Researcher: How does an antibody grip a helical surface where acidic and basic side chains lie close to greasy ones? The target is a ParE-like toxin domain protein from a bacterial type II toxin-antitoxin system, and the binder is an antibody Fv.

Target sequence: MYEIRFTGAAGKYLKKVKEKGLRKAFQSALEEISSDPYIGELKTGDLAGVYCYNVYYSQTNYELAYKIYEEDGQMAVVILAGTRENFYNELKRYMK

Starting design: VH: EVQLVQSGAEVKKPGASVKVSCKASGYTFTLYYMHWVRQAPGQGLEWIGYIKPKTGRTTYRRKFQGRVTMTADTSTSTVYMELSSLRSEDTAVYYCARGIYRYHSSPFEYWGQGTLVTVSS VL: DVQVTQSPSSLSASVGDRVTITCRSSQSRNILGLVLMVSWYLHKPGKAPQLLIYETSNRASGVPDRFSGSGSGTDFTLTISSLQPEDFATYYCQQSYMLITTFGQGTKVEIK

Modelled complex:
Amino acid sequence: MYEIRFTGAAGKYLKKVKEKGLRKAFQSALEEISSDPYIGELKTGDLAGVYCYNVYYSQTNYELAYKIYEEDGQMAVVILAGTRENFYNELKRYMK
Amino acid sequence: EVQLVQSGAEVKKPGASVKVSCKASGYTFTLYYMHWVRQAPGQGLEWIGYIKPKTGRTTYRRKFQGRVTMTADTSTSTVYMELSSLRSEDTAVYYCARGIYRYHSSPFEYWGQGTLVTVSS
Amino acid sequence: DVQVTQSPSSLSASVGDRVTITCRSSQSRNILGLVLMVSWYLHKPGKAPQLLIYETSNRASGVPDRFSGSGSGTDFTLTISSLQPEDFATYYCQQSYMLITTFGQGTKVEIK
């Protein structure tokens, strides 16, 4: 199991999720990532080294973006969470 | 209407394998995890594992790891559970089950009718 | 792995009795720090299990008002306020944690 950690931005977004079903959908996704973080889509270009995992809930696509660290204990750091709209633009800004 | 229809009862010898099918209808097959649960005579419910049909990803309870294989055929909306190296203690009714939600940790609202697998020497 | 322990293993009761079944989990919180929840099932021989309660306290569709669930942390309770003839069955609690689903060992409710 990989340890899951959150940046301030990702943690803030996930704490604001009020709907039980959506919170459970994110929880389930985080459990999948913790078990095998390589199930996400590896991004390229400006987002090289970032993995993204899609969470589909109630007709809306949500994304989790994270990085994998294999040294000094295995972990996945969730750097952003949000809806697909503007997600990749926000992620690019965050990575700069 | 969600329906899960399982294959019929089977009688097997120790050391053989069994493959139980579960055909789903009434919902979008690829959006939900399918679980397998068994009950041996005089025993409680025992969760075996799940498959996500869209990706073929599986998770199995540790005691079944190495003996169980779950697969999905999206063209027929059917999940299969194969249990190998059968022992007498594998005699049980096997159920497929689908949760309420589209994630793996979901309450099981829909159940197949059950498939009796008997392992006898 | 989460361990889920029911109490009692069995009980004898009469129609009209109030019945309480407890479930204790070895784990209380998930990755997001949210409290874990349980589901409750009714199971009769020759039939598939039936979902009674989900998310600790929500009755599933078509489940009578006499069934209620409660609990927090690691301790959960199923209550049948007035036992009916069709309620003689085995009851299971269920919890999921880190991809693994676990059932309690069951509580058999028998006619006295």
């Amino acid at each position: 199991m990989y340890e899951i950690r959150f940046t301030g931005a990702a943690g803030k977004y996930l704490k604001k999720v009020k709907e039980k079903g959506l919170r459970k959908a994110f929880q389930s996704a985080l459990e999948e990532i913790s078990s095998d973080p390589y199930i996400g889509e590896l991004k390229t270009g400006d987002l090289a080294g970032v993995y993204c995992y899609n969470v589909y809930y109630s007709q809306t696509n949500y994304e989790l973006a994270y990085k994998i660290y294999e040294e000094d204990g295995q972990m996945a750091v969730v750097i952003l969470a949000g809806t697909r709209e503007n997600f990749y633009n926000e992620l690019k800004r965050y990575m700069k | 209407e969600v329906q899960l229809v399982q294959s019929g009862a089977e009688v097997k010898k120790p050391g053989a394998s069994v493959k139980v099918s579960c055909k789903a209808s009434g919902y979008t097959f690829t959006l939900y995890y399918m679980h397998w649960v068994r009950q041996a005579p005089g025993q409680g419910l025992e969760w075996i594992g799940y498959i996500k049909p869209k990706t073929g990803r599986t998770t199995y309870r540790r005691k079944f790891q190495g003996r169980v294989t779950m697969t999905a055929d999206t063209s027929t909306s059917t999940v299969y559970m194969e249990l190998s190296s059968l022992r007498s203690e594998d005699t049980a009714v096997y159920y497929c089950a689908r949760g309420i939600y589209r994630y793996h940790s979901s309450p099981f609202e829909y159940w197949g009718q059950g498939t009796l697998v008997t392992v006898s020497s | 792995d989460v361990q889920v322990t029911q109490s009692p293993s069995s009980l004898s009761a009469s129609v009209g009795d109030r019945v309480t079944i407890t479930c204790r989990s070895s784990q209380s919180r998930n990755i997001l720090g949210l409290v874990l929840m349980v589901s409750w099932y009714l199971h009769k021989p020759g039939k598939a299990p039936q979902l009674l309660i989900y998310e600790t306290s929500n009755r599933a569709s078509g489940v009578p008002d006499r069934f209620s669930g409660s609990g927090s942390g690691t301790d959960f309770t199923l209550t049948i306020s007035s036992l009916q003839p069709e309620d003689f069955a085995t009851y299971y609690c269920q919890q999921s944690y880190m991809l693994i689903t676990t059932f309690g060992q069951g509580t058999k409710v028998e006619i006295k």

Modeller: Each part of that surface needs a suitable partner. All structures and binding outcomes here are computed, not measured. Binder residues carry a VH or VL label and are numbered sequentially along each chain; unlabelled residues belong to the target. Each step is compared with the parent sequence, the best design up to that point.

Researcher: Take VL E55→D, in CDR-L2. Is binding up, down or flat?

Modeller: Flat, as predicted, so the parent sequence stays. The glutamate rests against target K24. Aspartate keeps the charge but is one methylene shorter and finds no lasting partner, while VL L32 picks up a contact with F26. In this background, reaching K24 seems to matter little.

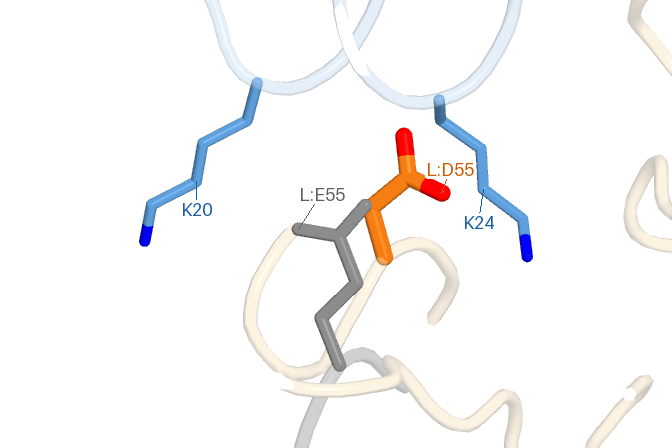
VL E55→D, with the old side chain in gray, the new one in orange and target K20 and K24 in blue. Dashes in these pictures mark polar contacts in a single prediction; a bond that most other predictions lack is treated as absent in the text.

Researcher: Is VH H104→K, in CDR-H3, likely to hurt the interaction?

Modeller: Yes, it is predicted to hurt. The histidine lies against S28, E31 and E32, hydrogen bonding to E31 and the S28 backbone. Lysine might seem a natural partner for two glutamates, but the variant has no reliable placement on the target. Positive charge alone is apparently not enough here.

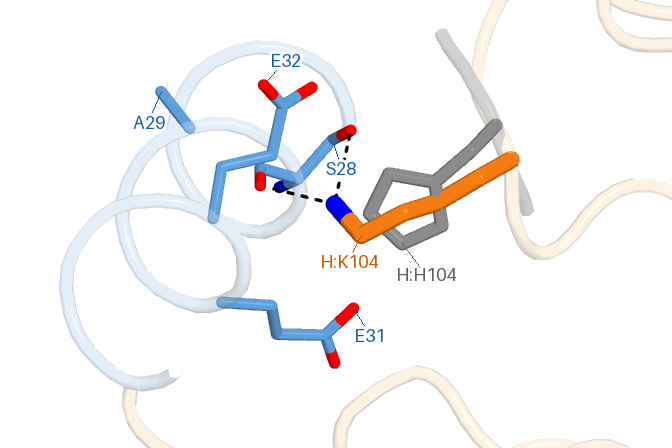
VH H104→K beside target S28, E31 and E32.

Researcher: Say what VH R57→D, in CDR-H2, does to the interaction.

Modeller: It loosens the modelled interaction. The arginine forms a salt bridge with D36 and leans on I39. The variant's pose is uncertain, but a short acid would plausibly lose both contacts and face repulsion from D36.

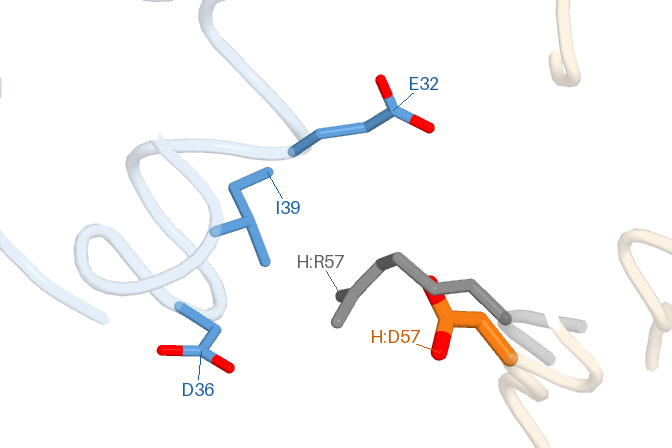
VH R57→D near target E32, D36 and I39.

Researcher: Would VL L99→F, in CDR-L3, help or hurt?

Modeller: Hurt, by the prediction. Leucine fits against E31 and E32. A larger, rigid ring may not suit that space, though there is no dependable structure of the variant to confirm it.

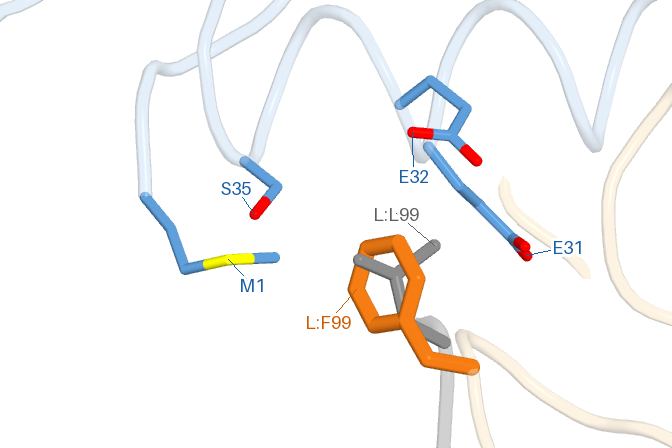
VL L99→F with target M1, E31, E32 and S35.

Researcher: Up, down or flat after VH R102→Y, in CDR-H3?

Modeller: Predicted binding goes down. The arginine lies against target Y56, and its flat, charged tip generally pairs well with aromatic rings. Tyrosine may be a poorer partner, but its placement is too uncertain to tell why.

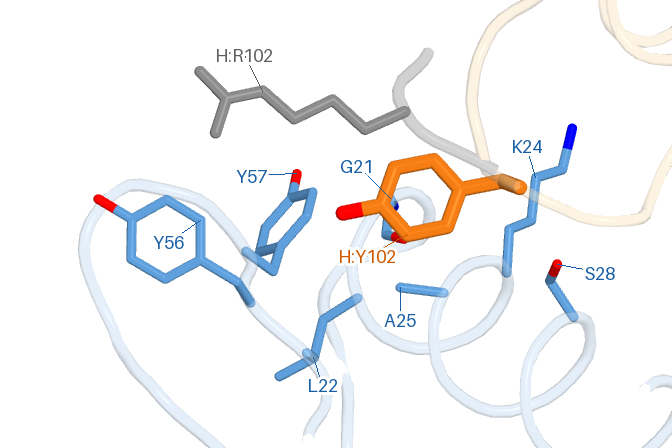
VH R102→Y, laid onto the earlier design's pose, near target K24, A25, Y56 and Y57.

Researcher: Is VL L32→K, in CDR-L1, likely to do harm?

Modeller: Yes, weaker binding is expected. The leucine nestles among F6, L14, Q27 and L30, and its backbone hydrogen bonds to Q27. No trustworthy pose emerges for lysine. The likely difficulty is burying a charge in a largely hydrophobic patch.

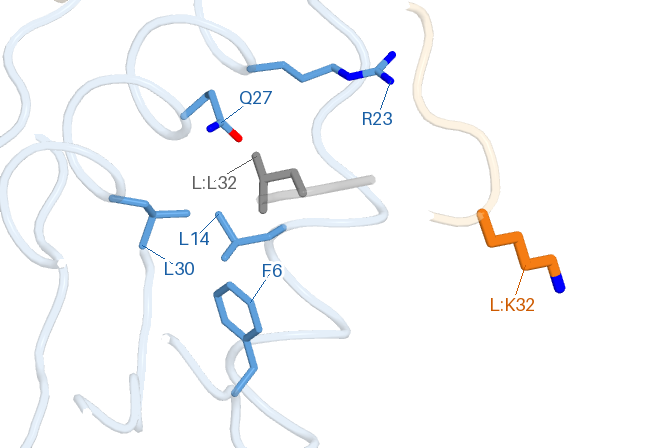
VL L32→K, superimposed on the earlier design's pose, with target F6, L14, Q27 and L30.

Researcher: Say what VH S105→R, in CDR-H3, does.

Modeller: It loosens the computed interaction. The serine has no persistent target contact and the variant cannot be placed with confidence, so contacts do not explain this. Arginine may be too bulky for this part of the loop.

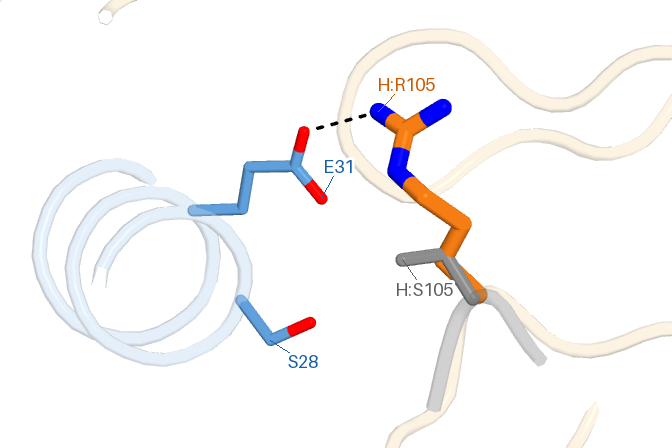
VH S105→R near target S28 and E31.

Researcher: Would VH H104→L help or hurt?

Modeller: Help, according to the prediction, and the edit joins the parent sequence. Histidine's hydrogen bond to E31 goes, while leucine holds S28 through a backbone hydrogen bond. Elsewhere, VH Y103 gains contact with Y57 and VL L99 with S35. Since lysine fares worse here, an uncharged, hydrophobic side chain may let the neighbouring residues settle better, outweighing the lost polar contact.

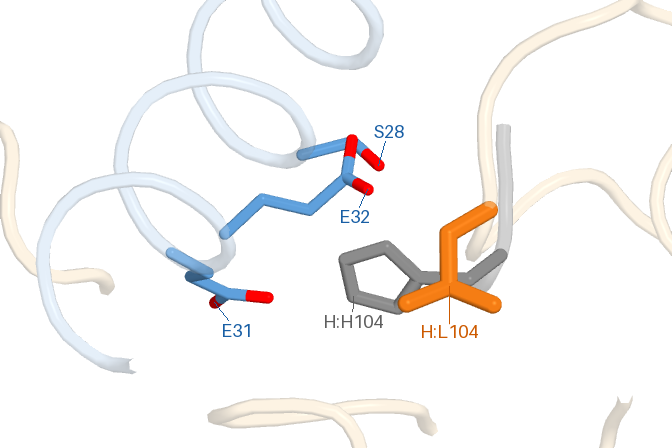
VH H104→L beside target S28, E31 and E32.

Researcher: Binding after VH Y103→R, next door: up, down or flat?

Modeller: Sharply down in the prediction. The tyrosine spreads over K24, A25 and S28 on the helix and reaches Y57. The arginine variant has no convincing pose. It presumably suffers from losing that broad ring, and perhaps from bringing positive charge near K24.

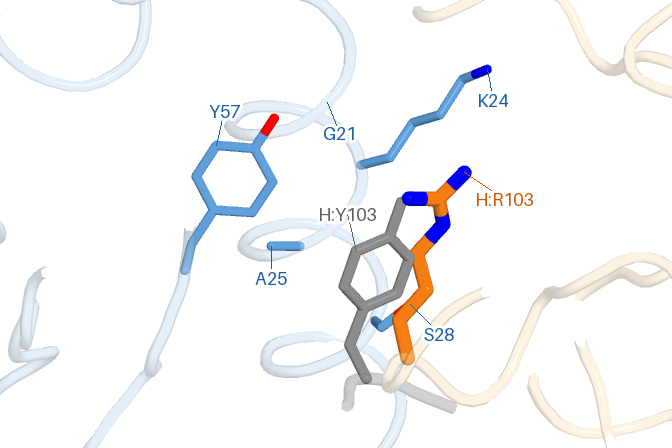
VH Y103→R with target K24, A25, S28 and Y57.

Researcher: With VH L104 in place, is VL E55→D likely to hurt?

Modeller: Yes, this time it is predicted to hurt. In this parent sequence the glutamate rests on K20, and aspartate again makes no stable contact. The extra reach may matter more now, which suggests that a neutral result need not transfer between backgrounds.

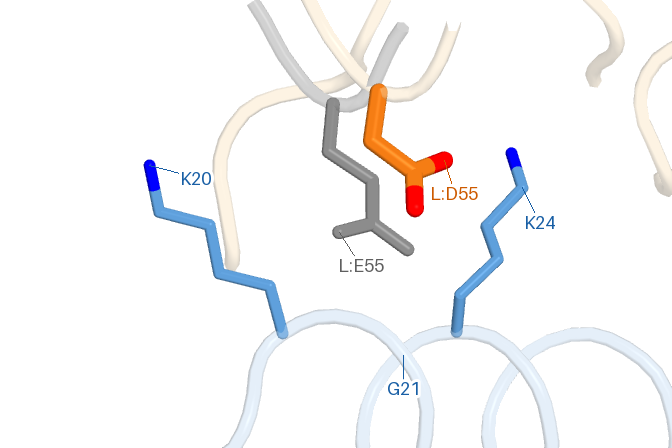
VL E55→D near target K20, G21 and K24.

Researcher: Say what VL L34→D, in CDR-L1, does to the interaction.

Modeller: It tightens the modelled interaction and is carried forward. Leucine merely lies against R23; aspartate keeps that contact and adds a salt bridge. VL I31 also meets F6, and VL L32 meets R23. In exchange, VH Y101 and VH Y103 lose Y57, and VL N30 loses its hydrogen bond to Q27. The new charge pair probably helps outweigh those losses.

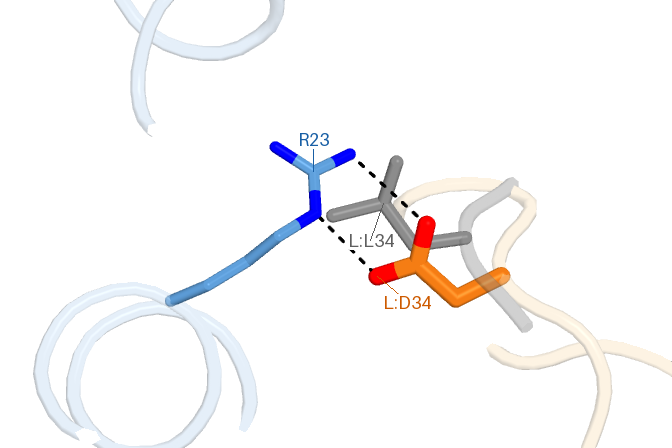
VL L34→D beside target R23.

Researcher: Would VL M98→K, in CDR-L3, help or hurt?

Modeller: It is expected to hurt. Methionine contacts target M1 and E31, with a backbone hydrogen bond to E31. Lysine retains only M1 and forms no salt bridge with the glutamate. CDR-L1 changes too: VL I31 trades F6 for Q27, and VL L32 loses L14 and its backbone bond to Q27. Methionine's nonpolar fit seems more useful than an opposite charge.

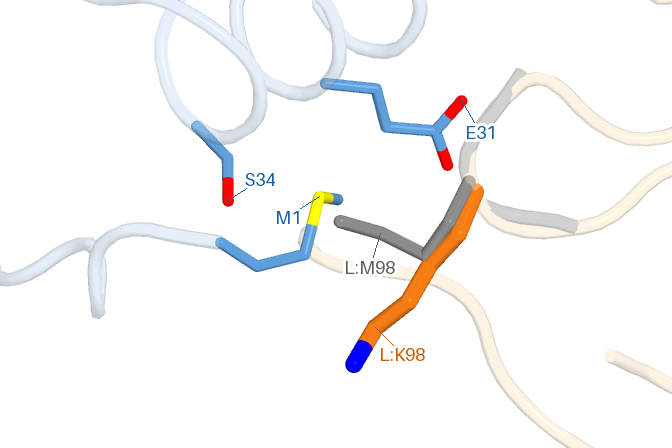
VL M98→K with target M1, E31 and S34.

Researcher: Up, down or flat for VL N30→G, in CDR-L1?

Modeller: Predicted binding goes up, and this becomes the parent sequence. The asparagine, already without its hydrogen bond, only rests on Q27, and glycine hardly grazes it. The gains appear on the other chain: VH Y101 and VH Y103 regain Y57, and VH R102 regains Y56. Removing the side chain or freeing the backbone may let the whole Fv seat better.

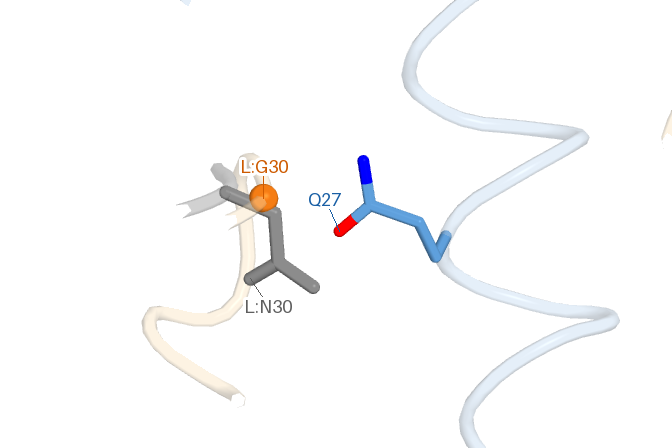
VL N30→G beside target Q27.

Researcher: Is VH S105→P likely to hurt the interaction?

Modeller: Yes, the predicted loss is large. The serine now just brushes K24 and S28, and proline has no lasting contact. VL E55 gains a salt bridge with K24, but VH Y101 loses Y57, VH R102 loses Y56 and VH Y103 loses S28. Proline restricts the backbone and removes its amide hydrogen. Taken with the arginine result, this suggests that the loop's shape depends on a small, adaptable residue here.

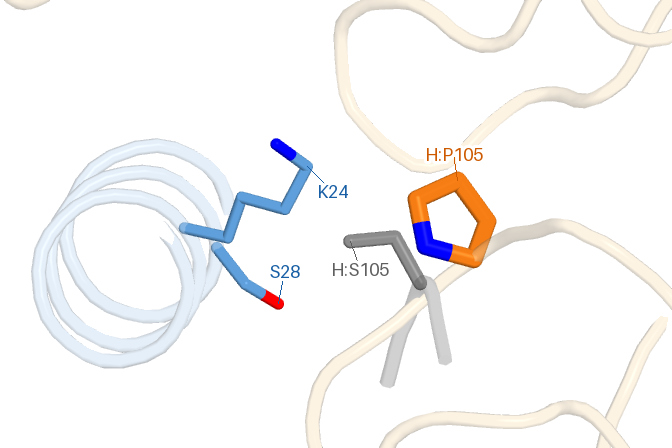
VH S105→P near target K24 and S28.

Researcher: Say what VH Y103→I does.

Modeller: It greatly loosens the computed interaction. The binder shifts, and isoleucine lands on I4, L30 and E31, away from tyrosine's partners K24, A25, S28 and Y57. VH Y101, VH R102 and VH L104 lose Y57, Y56 and E32, respectively. With both arginine and isoleucine faring so poorly, the position appears to need tyrosine's aromatic shape.

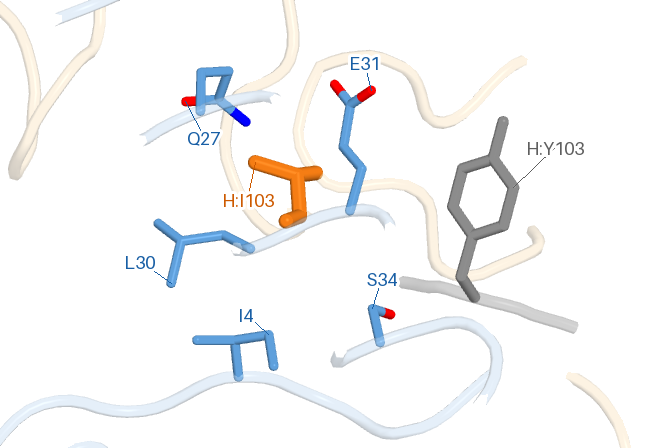
VH Y103→I, with the old binder laid onto the new pose, near target I4, L30 and E31.

Researcher: Would VL M37→Q, in CDR-L1, help or hurt?

Modeller: Hurt, the prediction says. Methionine lies along K20 and K24, whereas glutamine scarcely reaches K24. VH Y103 gains G21 but loses S28, and VH Y101 and VH R102 come off Y57 and Y56. Lysines have long hydrocarbon stems, which may suit methionine better than a polar amide.

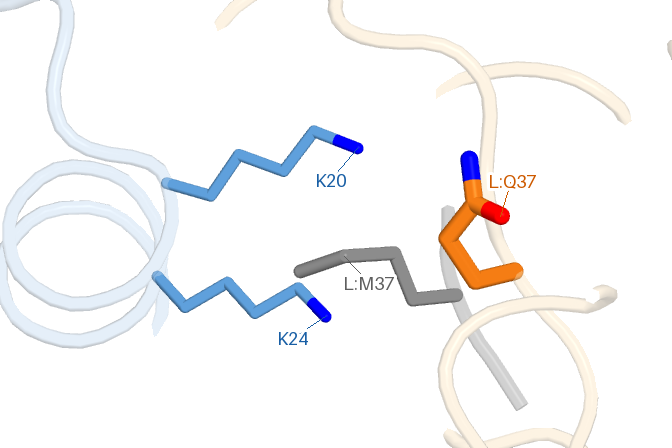
VL M37→Q beside target K20 and K24.

Researcher: Which design ranks best overall?

Modeller: The one combining VH H104→L, VL L34→D and VL N30→G. Its predicted binding is far better than the starting design's, and its modelled interface is moderately confident.

Final design: VH: EVQLVQSGAEVKKPGASVKVSCKASGYTFTLYYMHWVRQAPGQGLEWIGYIKPKTGRTTYRRKFQGRVTMTADTSTSTVYMELSSLRSEDTAVYYCARGIYRYLSSPFEYWGQGTLVTVSS VL: DVQVTQSPSSLSASVGDRVTITCRSSQSRGILGDVLMVSWYLHKPGKAPQLLIYETSNRASGVPDRFSGSGSGTDFTLTISSLQPEDFATYYCQQSYMLITTFGQGTKVEIK

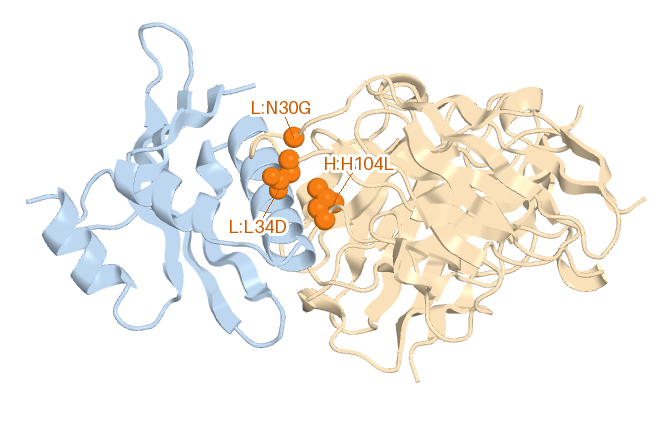
The whole final complex, with the target in pale blue, the binder in pale orange and the side chains that differ from the start as orange spheres.

Researcher: What does this target want from a binder?

Modeller: The predictions favor hydrophobic side chains at VL I31 and VL L32, covering the patch around I4, F6, L14 and L30 while their backbones bond to Q27. In CDR-H3 they favor tyrosine at VH 103 across the helix, with VH Y101 and VH R102 meeting Y57 and Y56.

Charge is favored where it makes a definite pair: VL D34 with R23, and VH R57 with an acid, D36 at the start and E32 in the final design. VH Y33 also hydrogen bonds to E32. Elsewhere, charged target residues are well served by nonpolar neighbours: VH L104, VL M98 and VL L99 around E31 and E32, and VL M37 along K20 and K24. VL 55 does best left as glutamate, and small residues are preferred at VL 30 and VH 105.

The predictions argue against lysine in the hydrophobic patch or beside E31, an acid at VH 57, added aromatic rings at VL 99 or VH 102, and above all replacing VH Y103 or putting proline at VH 105.